Q: What surface does this minibinder cover on its target, the bacterial protein IhfB?

The target sequence is: MNKLELISVLKQRADLTKTEAAEIVEIFFDSLTEALANDERVEIRGLCSFFIKEYKSYTGRNPKTGAKVTIPAKKLPFFKCGKELKERVDF

The starting binder, 93 residues long, is: GPDWENMSLEEMLDKAAFSPEGIKKFLKKAGAAAKETGSEIEVAMALVIFFAKAKKNGVKYSKEEVVKVLKENGFSKVIVSTIEKVIDHLLKQ

Structure prediction before any mutation:
């Protein structure tokens, strides 16, 4: 996921202007980069993907009661960056 | 109360219950999700969205209380520091 994609999602999900979303996104990435470079050797510094994954409605069961329940359709945010960081040996 | 244990972070983001208890429940669920997935960055993004939404809805929250709850739920120093800086920005607006 890149900065532009995160700005777009933040605008949509939090009902922000592009400027407001961009300011938050810059703080987020700059803080992570600075802290990881200083403390943990940049394991999360690589490119990350942020995307919305859609799930269709289905019928399932409450795991505590066993009662039948209809699970509504939903969209979930996903962030993809751990595999790329673990496989980067030349950085 | 509601069976929040079966709710995803996405479902909790969509709920409009921005109270001190709702915030604490969301942070606890986020901590569990971070441990389950092993990816604190994905959970940190949900936290950013959550606090930006809370601000847009006029919800007041204490930065100090949020930081305390994040630490109690096992977030790394990197994530706690990052969320703190985002909250500082949001509260100045």
């Amino acid at each position: 996921m890149n900065k532009l994609e995160l700005i777009s999602v933040l605008k949509q999900r939090a009902d922000l202007t592009k400027t407001e979303a961009a300011e938050i996104v810059e703080i987020f990435f700059d803080s992570l980069t600075e802290a990881l470079a200083n403390d943990e050797r940049v394991e999360i510094r690589g490119l990350c993907s942020f995307f919305i994954k859609e799930y269709k409605s289905y019928t399932g069961r409450n795991p505590k009661t066993g009662a039948k329940v209809t699970i509504p359709a939903k969209k979930l945010p996903f962030f993809k960056c751990g595999k790329e960081l673990k496989e980067r040996v030349d950085f | 109360g509601p069976d929040w244990e079966n709710m995803s972070l996405e479902e909790m983001l969509d709920k409009a219950a921005f109270s001190p208890e709702g915030i604490k429940k969301f942070l606890k669920k986020a901590g569990a999700a971070a441990k389950e997935t092993g990816s604190e960055i994905e959970v940190a993004m949900a936290l950013v969205i959550f606090f930006a939404k809370a601000k847009k809805n006029g919800v007041k929250y204490s930065k100090e209380e949020v930081v305390k709850v994040l630490k109690e739920n096992g977030f790394s120093k990197v994530i706690v520091s990052t969320i703190e800086k985002v909250i500082d920005h949001l509260l100045k607006q």

A: It covers a mostly helical surface with a hydrophobic patch that includes L6, L10, I24, F28 and L32, bordered by polar residues such as R13, E23 and S31. The binder lays helices 3 and 5 across it, while helix 1 reaches target R13. All structures and binding outcomes here are computed, with nothing measured.

Q: What does the binder substitution E5W do?

A: It leaves predicted binding about the same. This loop position makes no lasting target contact as glutamate or tryptophan. Binder E10 gains packing against target R13, to no evident benefit. The starting design remains the template, meaning the best design so far, on which each variant is built.

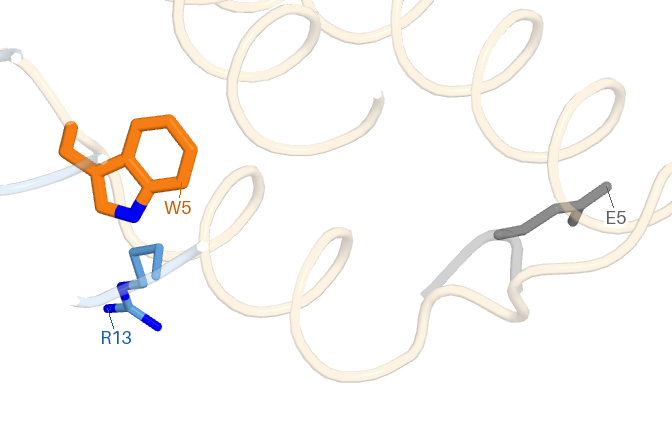
E5W near target R13, with the old binder overlaid on the new pose; close-ups show the old side chain gray, the new one orange and target residues blue. Dashes in these pictures mark polar contacts in a single prediction; some don't hold up in repeat predictions, and the text doesn't count them.

Q: And E5Q/E42V?

A: The prediction is essentially unchanged, so neither is kept. Loop position 5 and position 42 in helix 3 both lose a negative charge, but neither engages the target steadily before or after.

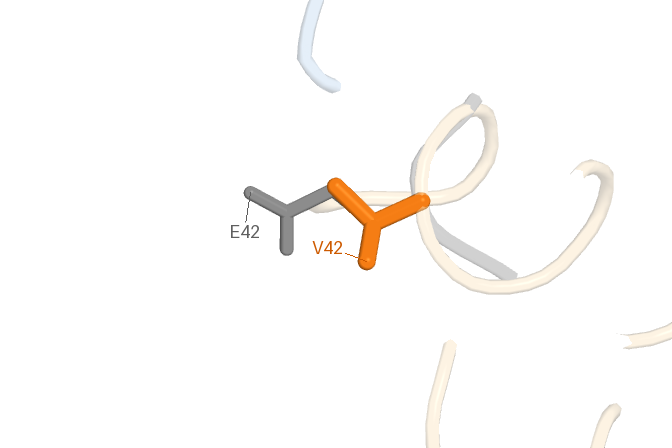
E42V, with the old binder overlaid on the new pose and no target residue near enough to draw.

Q: How does I87V fare?

A: It comes out level with the template and is set aside. This helix 5 side chain becomes one carbon smaller, and neither version has a stable contact with IhfB.

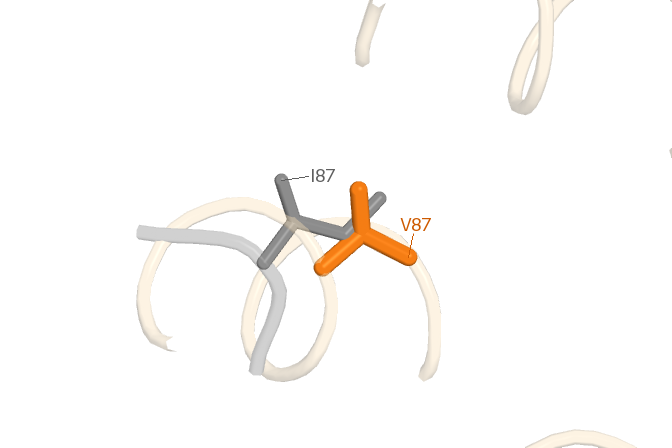
I87V, with no target residue close enough to show.

Q: What about E10D/S19T?

A: The modelled interface is about as good as before, and the template stands. In helix 1, the shorter D10 preserves the salt bridge to target R13 and adds a backbone hydrogen bond to it. Loop position 19 has no steady partner on the target either way.

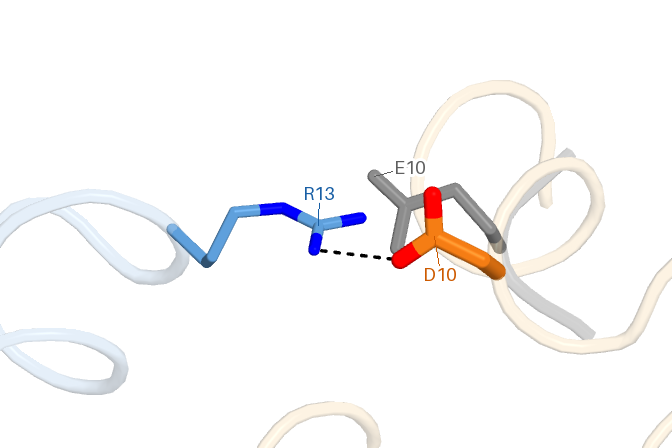
E10D beside target R13, with the old binder superposed on the new pose.

Q: What happens with K53H/L90H?

A: This pair is expected to hurt badly and is dropped. In helix 3, K53 lies against target R13 and A14; histidine keeps the A14 contact and hydrogen bonds to the R13 backbone. In helix 5, H90 meets target I24, as leucine does. A polar ring may suit that hydrophobic partner poorly, but the two substitutions' effects cannot be separated.

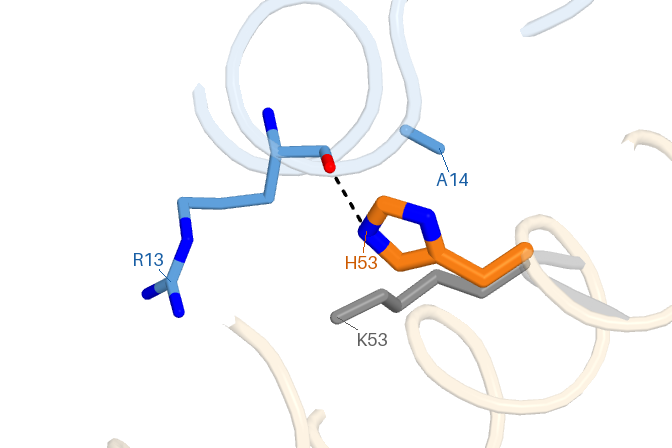
K53H with target R13 and A14.

Q: How does K56Y/T82N compare?

A: It comes out behind in the prediction, leaving the template in place. In helix 3, Y56 rests against target L16 and E20 but loses lysine's hydrogen bond to the D15 backbone. In helix 5, N82 keeps threonine's contacts with target F28 and S31 and adds a bond to the F28 backbone. The lost bond or greater polarity beside F28 could be responsible.

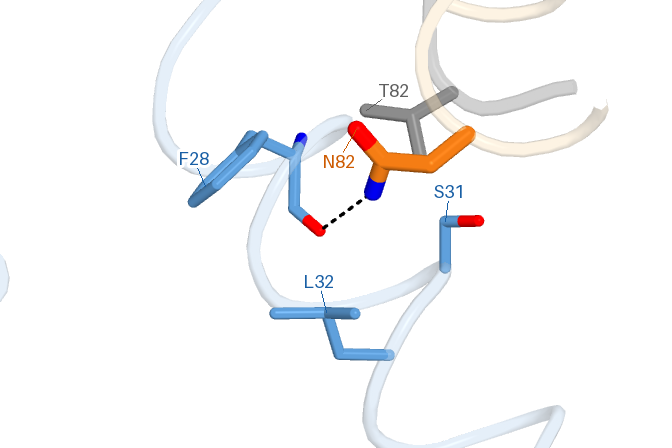
T82N among target F28, S31 and L32.

Q: What does I41V do?

A: It makes little predicted difference and is not adopted. In helix 3, I41 touches target L32, I44 and F79, whereas valine touches F28 and I44. The smaller side chain still finds hydrophobic partners, which may explain the tolerance.

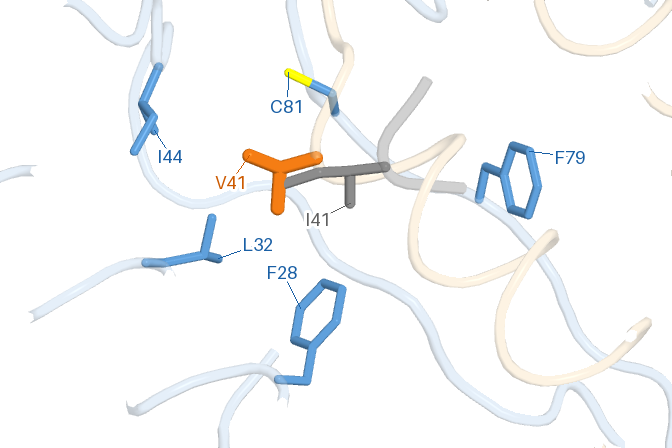
I41V with target F28, L32, I44, F79 and C81.

Q: And D3G/E11K?

A: The prediction stays level, and so the template is unchanged. Glycine removes a loop side chain and lysine reverses a charge in helix 1, but neither position holds a target contact in either design.

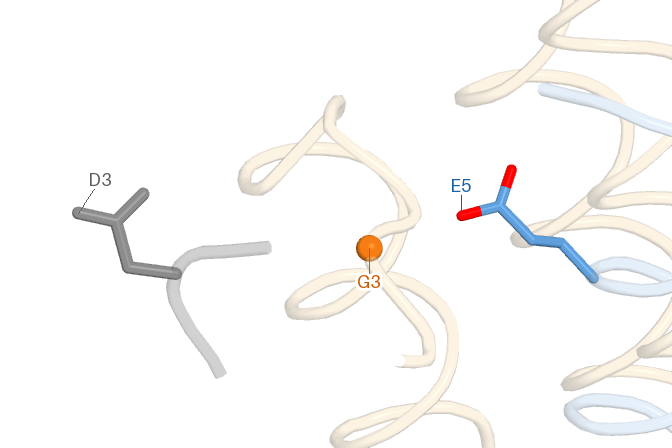
D3G near the target's E5, with the old binder overlaid on the new pose.

Q: What comes of E42V/I49Y?

A: The modelled interface deteriorates sharply, and the pair is discarded. Both sit in helix 3. V42 now reaches target L85 and V89, Y49 retains isoleucine's contact with target L10, and binder K53 loses its packing against target R13. Since E42V is tolerated alongside E5Q, the bulky tyrosine is the likelier cause, though V42's new contacts leave some doubt.

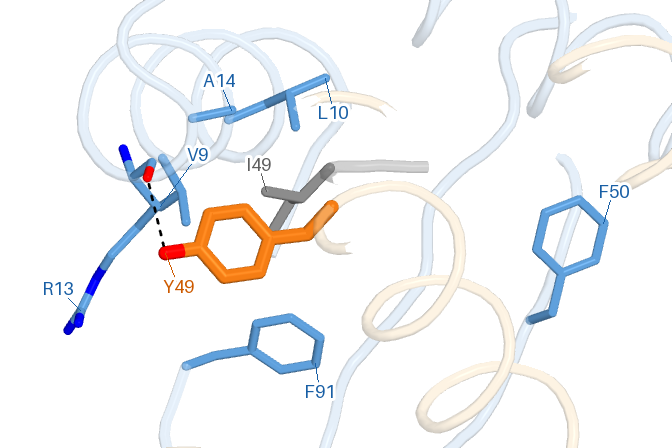
I49Y with target residues including V9, L10, R13 and A14.

Q: What about K53L/V78K?

A: It is predicted to impair binding, so neither substitution stays. L53 still lies against target R13 and A14, K78 in helix 5 still meets target A35, and binder I49 gains target L6. These contacts do not explain the loss, although placing a charge beside nonpolar A35 could be costly.

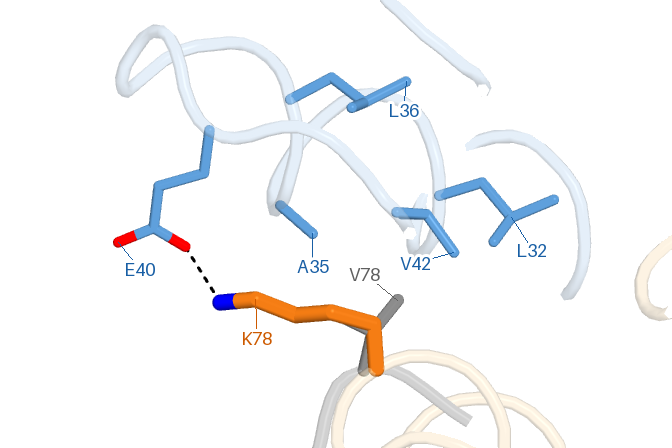
V78K with target L32, A35, L36, E40 and V42.

Q: How does M45K/V78A fare?

A: It comes out ahead in the prediction and becomes the template. In helix 3, M45 contacts target L6, F28 and F79. Lysine gives up F79, adds M1 and F29, and hydrogen bonds to the M1 backbone, so its long chain seems to supply packing while its tip finds a polar partner. A78 keeps target A35 and adds V42.

Elsewhere, binder E42 also bonds to the M1 backbone, I49 gains target L6, and T82 moves its hydrogen bond from target S31 to the L32 backbone. Neither substitution can be credited alone.

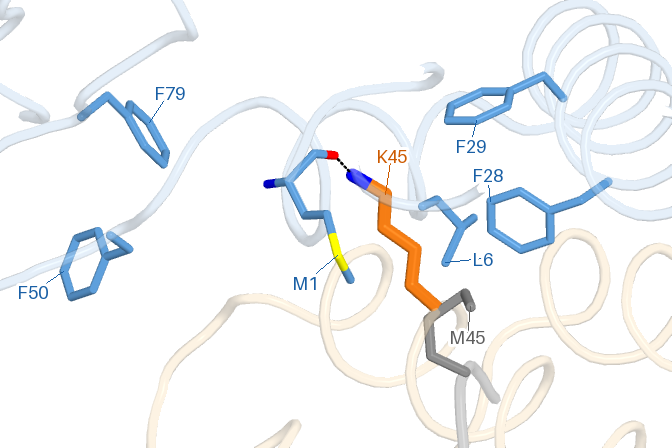
M45K with target M1, L6, F28, F29, F50 and F79.

Q: What does T82W do on that template?

A: It is expected neither to help nor to hurt, and T82 stays. Threonine touches target F28, S31 and L32 and bonds to the L32 backbone; tryptophan covers I24, I27 and F28, with hydrogen bonds to I24 and S31. The binder shifts, bringing its E40 onto target I44 and R45, while its I41, E42 and A44 lose contacts with target L32, M1 and F28, respectively. The gains and losses appear to cancel.

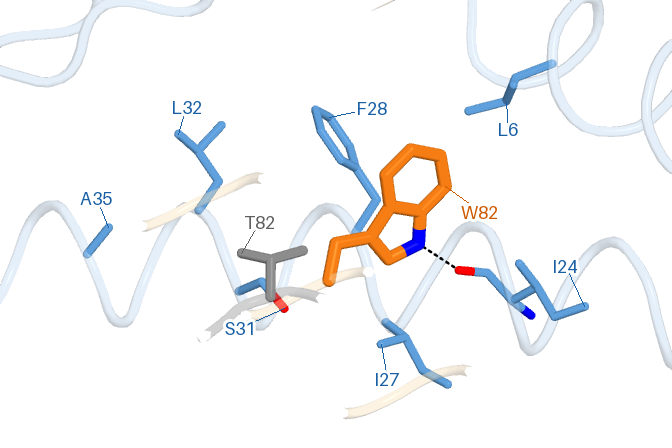
T82W with target residues including I24, I27, F28, S31 and L32.

Q: And K53V?

A: The modelled interface improves, and V53 joins the template. K53 holds a positive charge close to target R13, which is also positive. Valine keeps the packing against R13 and A14 without that charge, and binder K56 gains contact with A14. Relief of repulsion is a plausible reason. Histidine and leucine should relieve it too, so their poorer predictions may reflect their shapes or the accompanying substitutions.

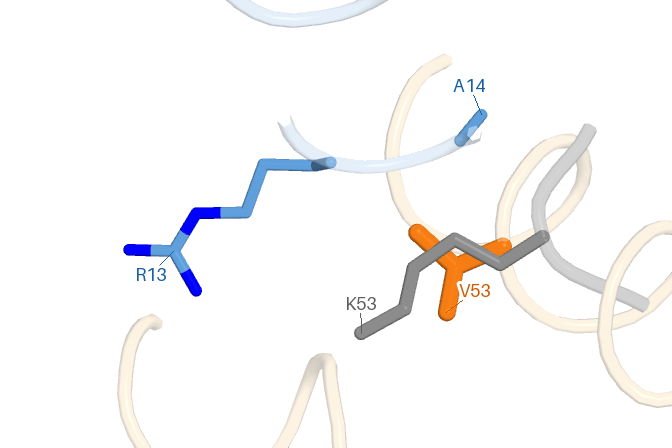
K53V beside target R13 and A14.

Q: What happens with K56A/H89V?

A: The pair is expected to hurt and is not retained. A56 keeps target A14 but loses lysine's contact with D15 and its bond to the R13 backbone. In helix 5, position 89 trades target I27 for E23. The binder moves, its Q93 picks up target E20 and E23, and T82's hydrogen bond returns from target L32 to S31. As with K56Y, a lost bond to the target backbone may matter, but neither variant isolates it.

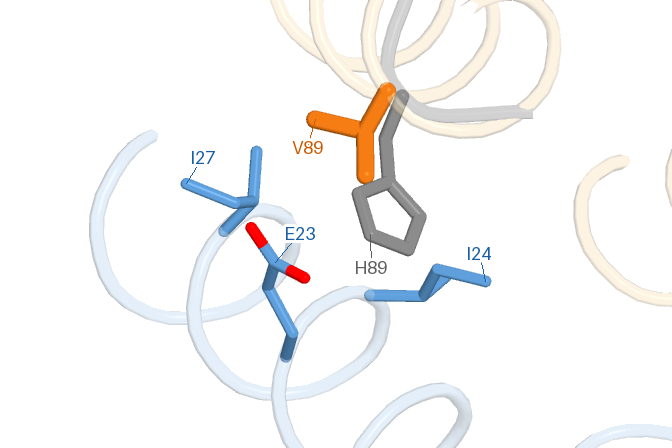
H89V with target E23, I24 and I27, the old binder superposed on the new pose.

Q: How does K45F/I49V compare?

A: It falls behind in the prediction, so the template holds. F45 keeps target L6 and F28 and exchanges F29 for V25, but the bonds from binder positions 45 and 42 to the target M1 backbone both disappear. I49 spans target M1, L6, V9 and L10, while valine reaches L10 and R13. Lost hydrogen bonding, reduced packing or both may account for the decline.

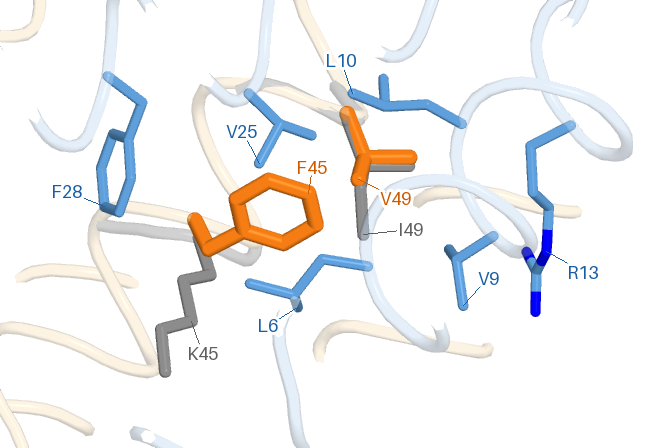
K45F/I49V with target L6, V9, L10, R13, V25 and F28, the old binder overlaid on the new pose.

Q: What about A33V/A46R?

A: It is predicted to improve binding, and both substitutions enter the template. Position 33 in helix 2 has no lasting target contact before or after. In helix 3, A46 has none either, and arginine only grazes target M1. The contacts leave the gain unexplained; an effect on the binder's own fold is possible.

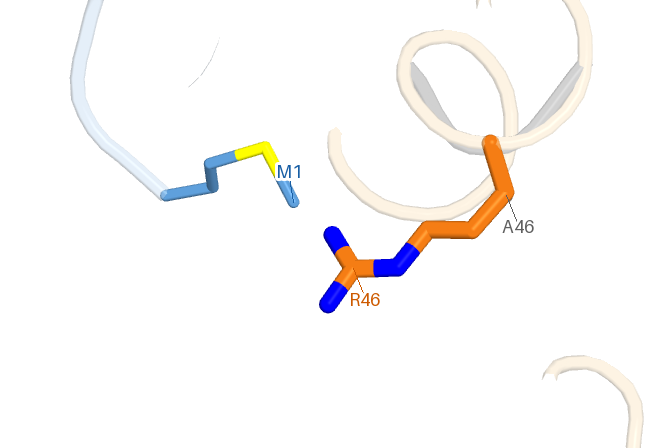
A46R near target M1, with the old binder superposed on the new pose.

Q: And Y61F?

A: It comes out about even in the prediction, so Y61 stays. The substitution removes a hydroxyl from a loop residue that has no steady hold on the target in either form.

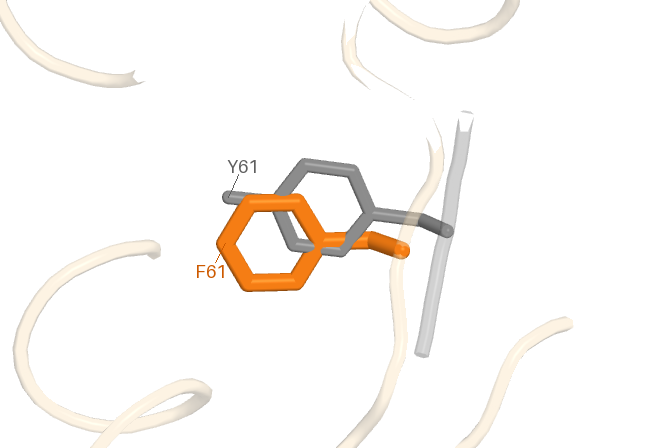
Y61F, with no target residue within drawing distance.

Q: Which design is best overall?

A: The one carrying A33V/M45K/A46R/K53V/V78A, which comes out far ahead of the start in the prediction and has a confidently modelled interface.

Its sequence is: GPDWENMSLEEMLDKAAFSPEGIKKFLKKAGAVAKETGSEIEVAKRLVIFFAVAKKNGVKYSKEEVVKVLKENGFSKAIVSTIEKVIDHLLKQ

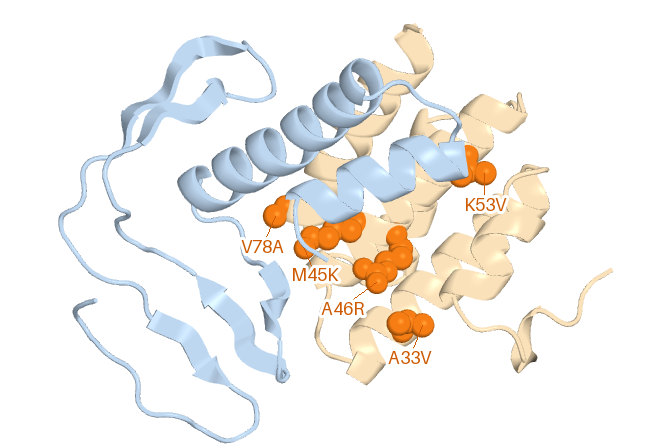
The final complex, with the target pale blue, the binder pale orange and side chains that differ from the start as orange spheres.

Q: What does this target want from a binder?

A: The predictions favor hydrophobic coverage of the central patch. Binder A44, V48, T82 and V86 gather around target F28, while I41 meets target L32, I49 spans L6, V9 and L10, and H89 and L90 cover I27 and I24. Valine at 41 and tryptophan at 82 are tolerated without gain, and alanine at 78 is favored together with K45.

Around that patch, they favor side chains that reach the target backbone or complement its charges. Binder K45 and E42 bond to the backbone of target M1, K56 to that of R13, and T82 to that of L32. Binder D14 and K85 form salt bridges with target R13 and E34, and uncharged valine suits position 53 better than lysine.

The predictions argue against tyrosine at 49 and, as pairs, against histidines at 53 and 90, K53L/V78K, and the variants that replace K45 or K56, though individual blame remains uncertain. Substitutions away from the interface mostly leave predicted binding where it is.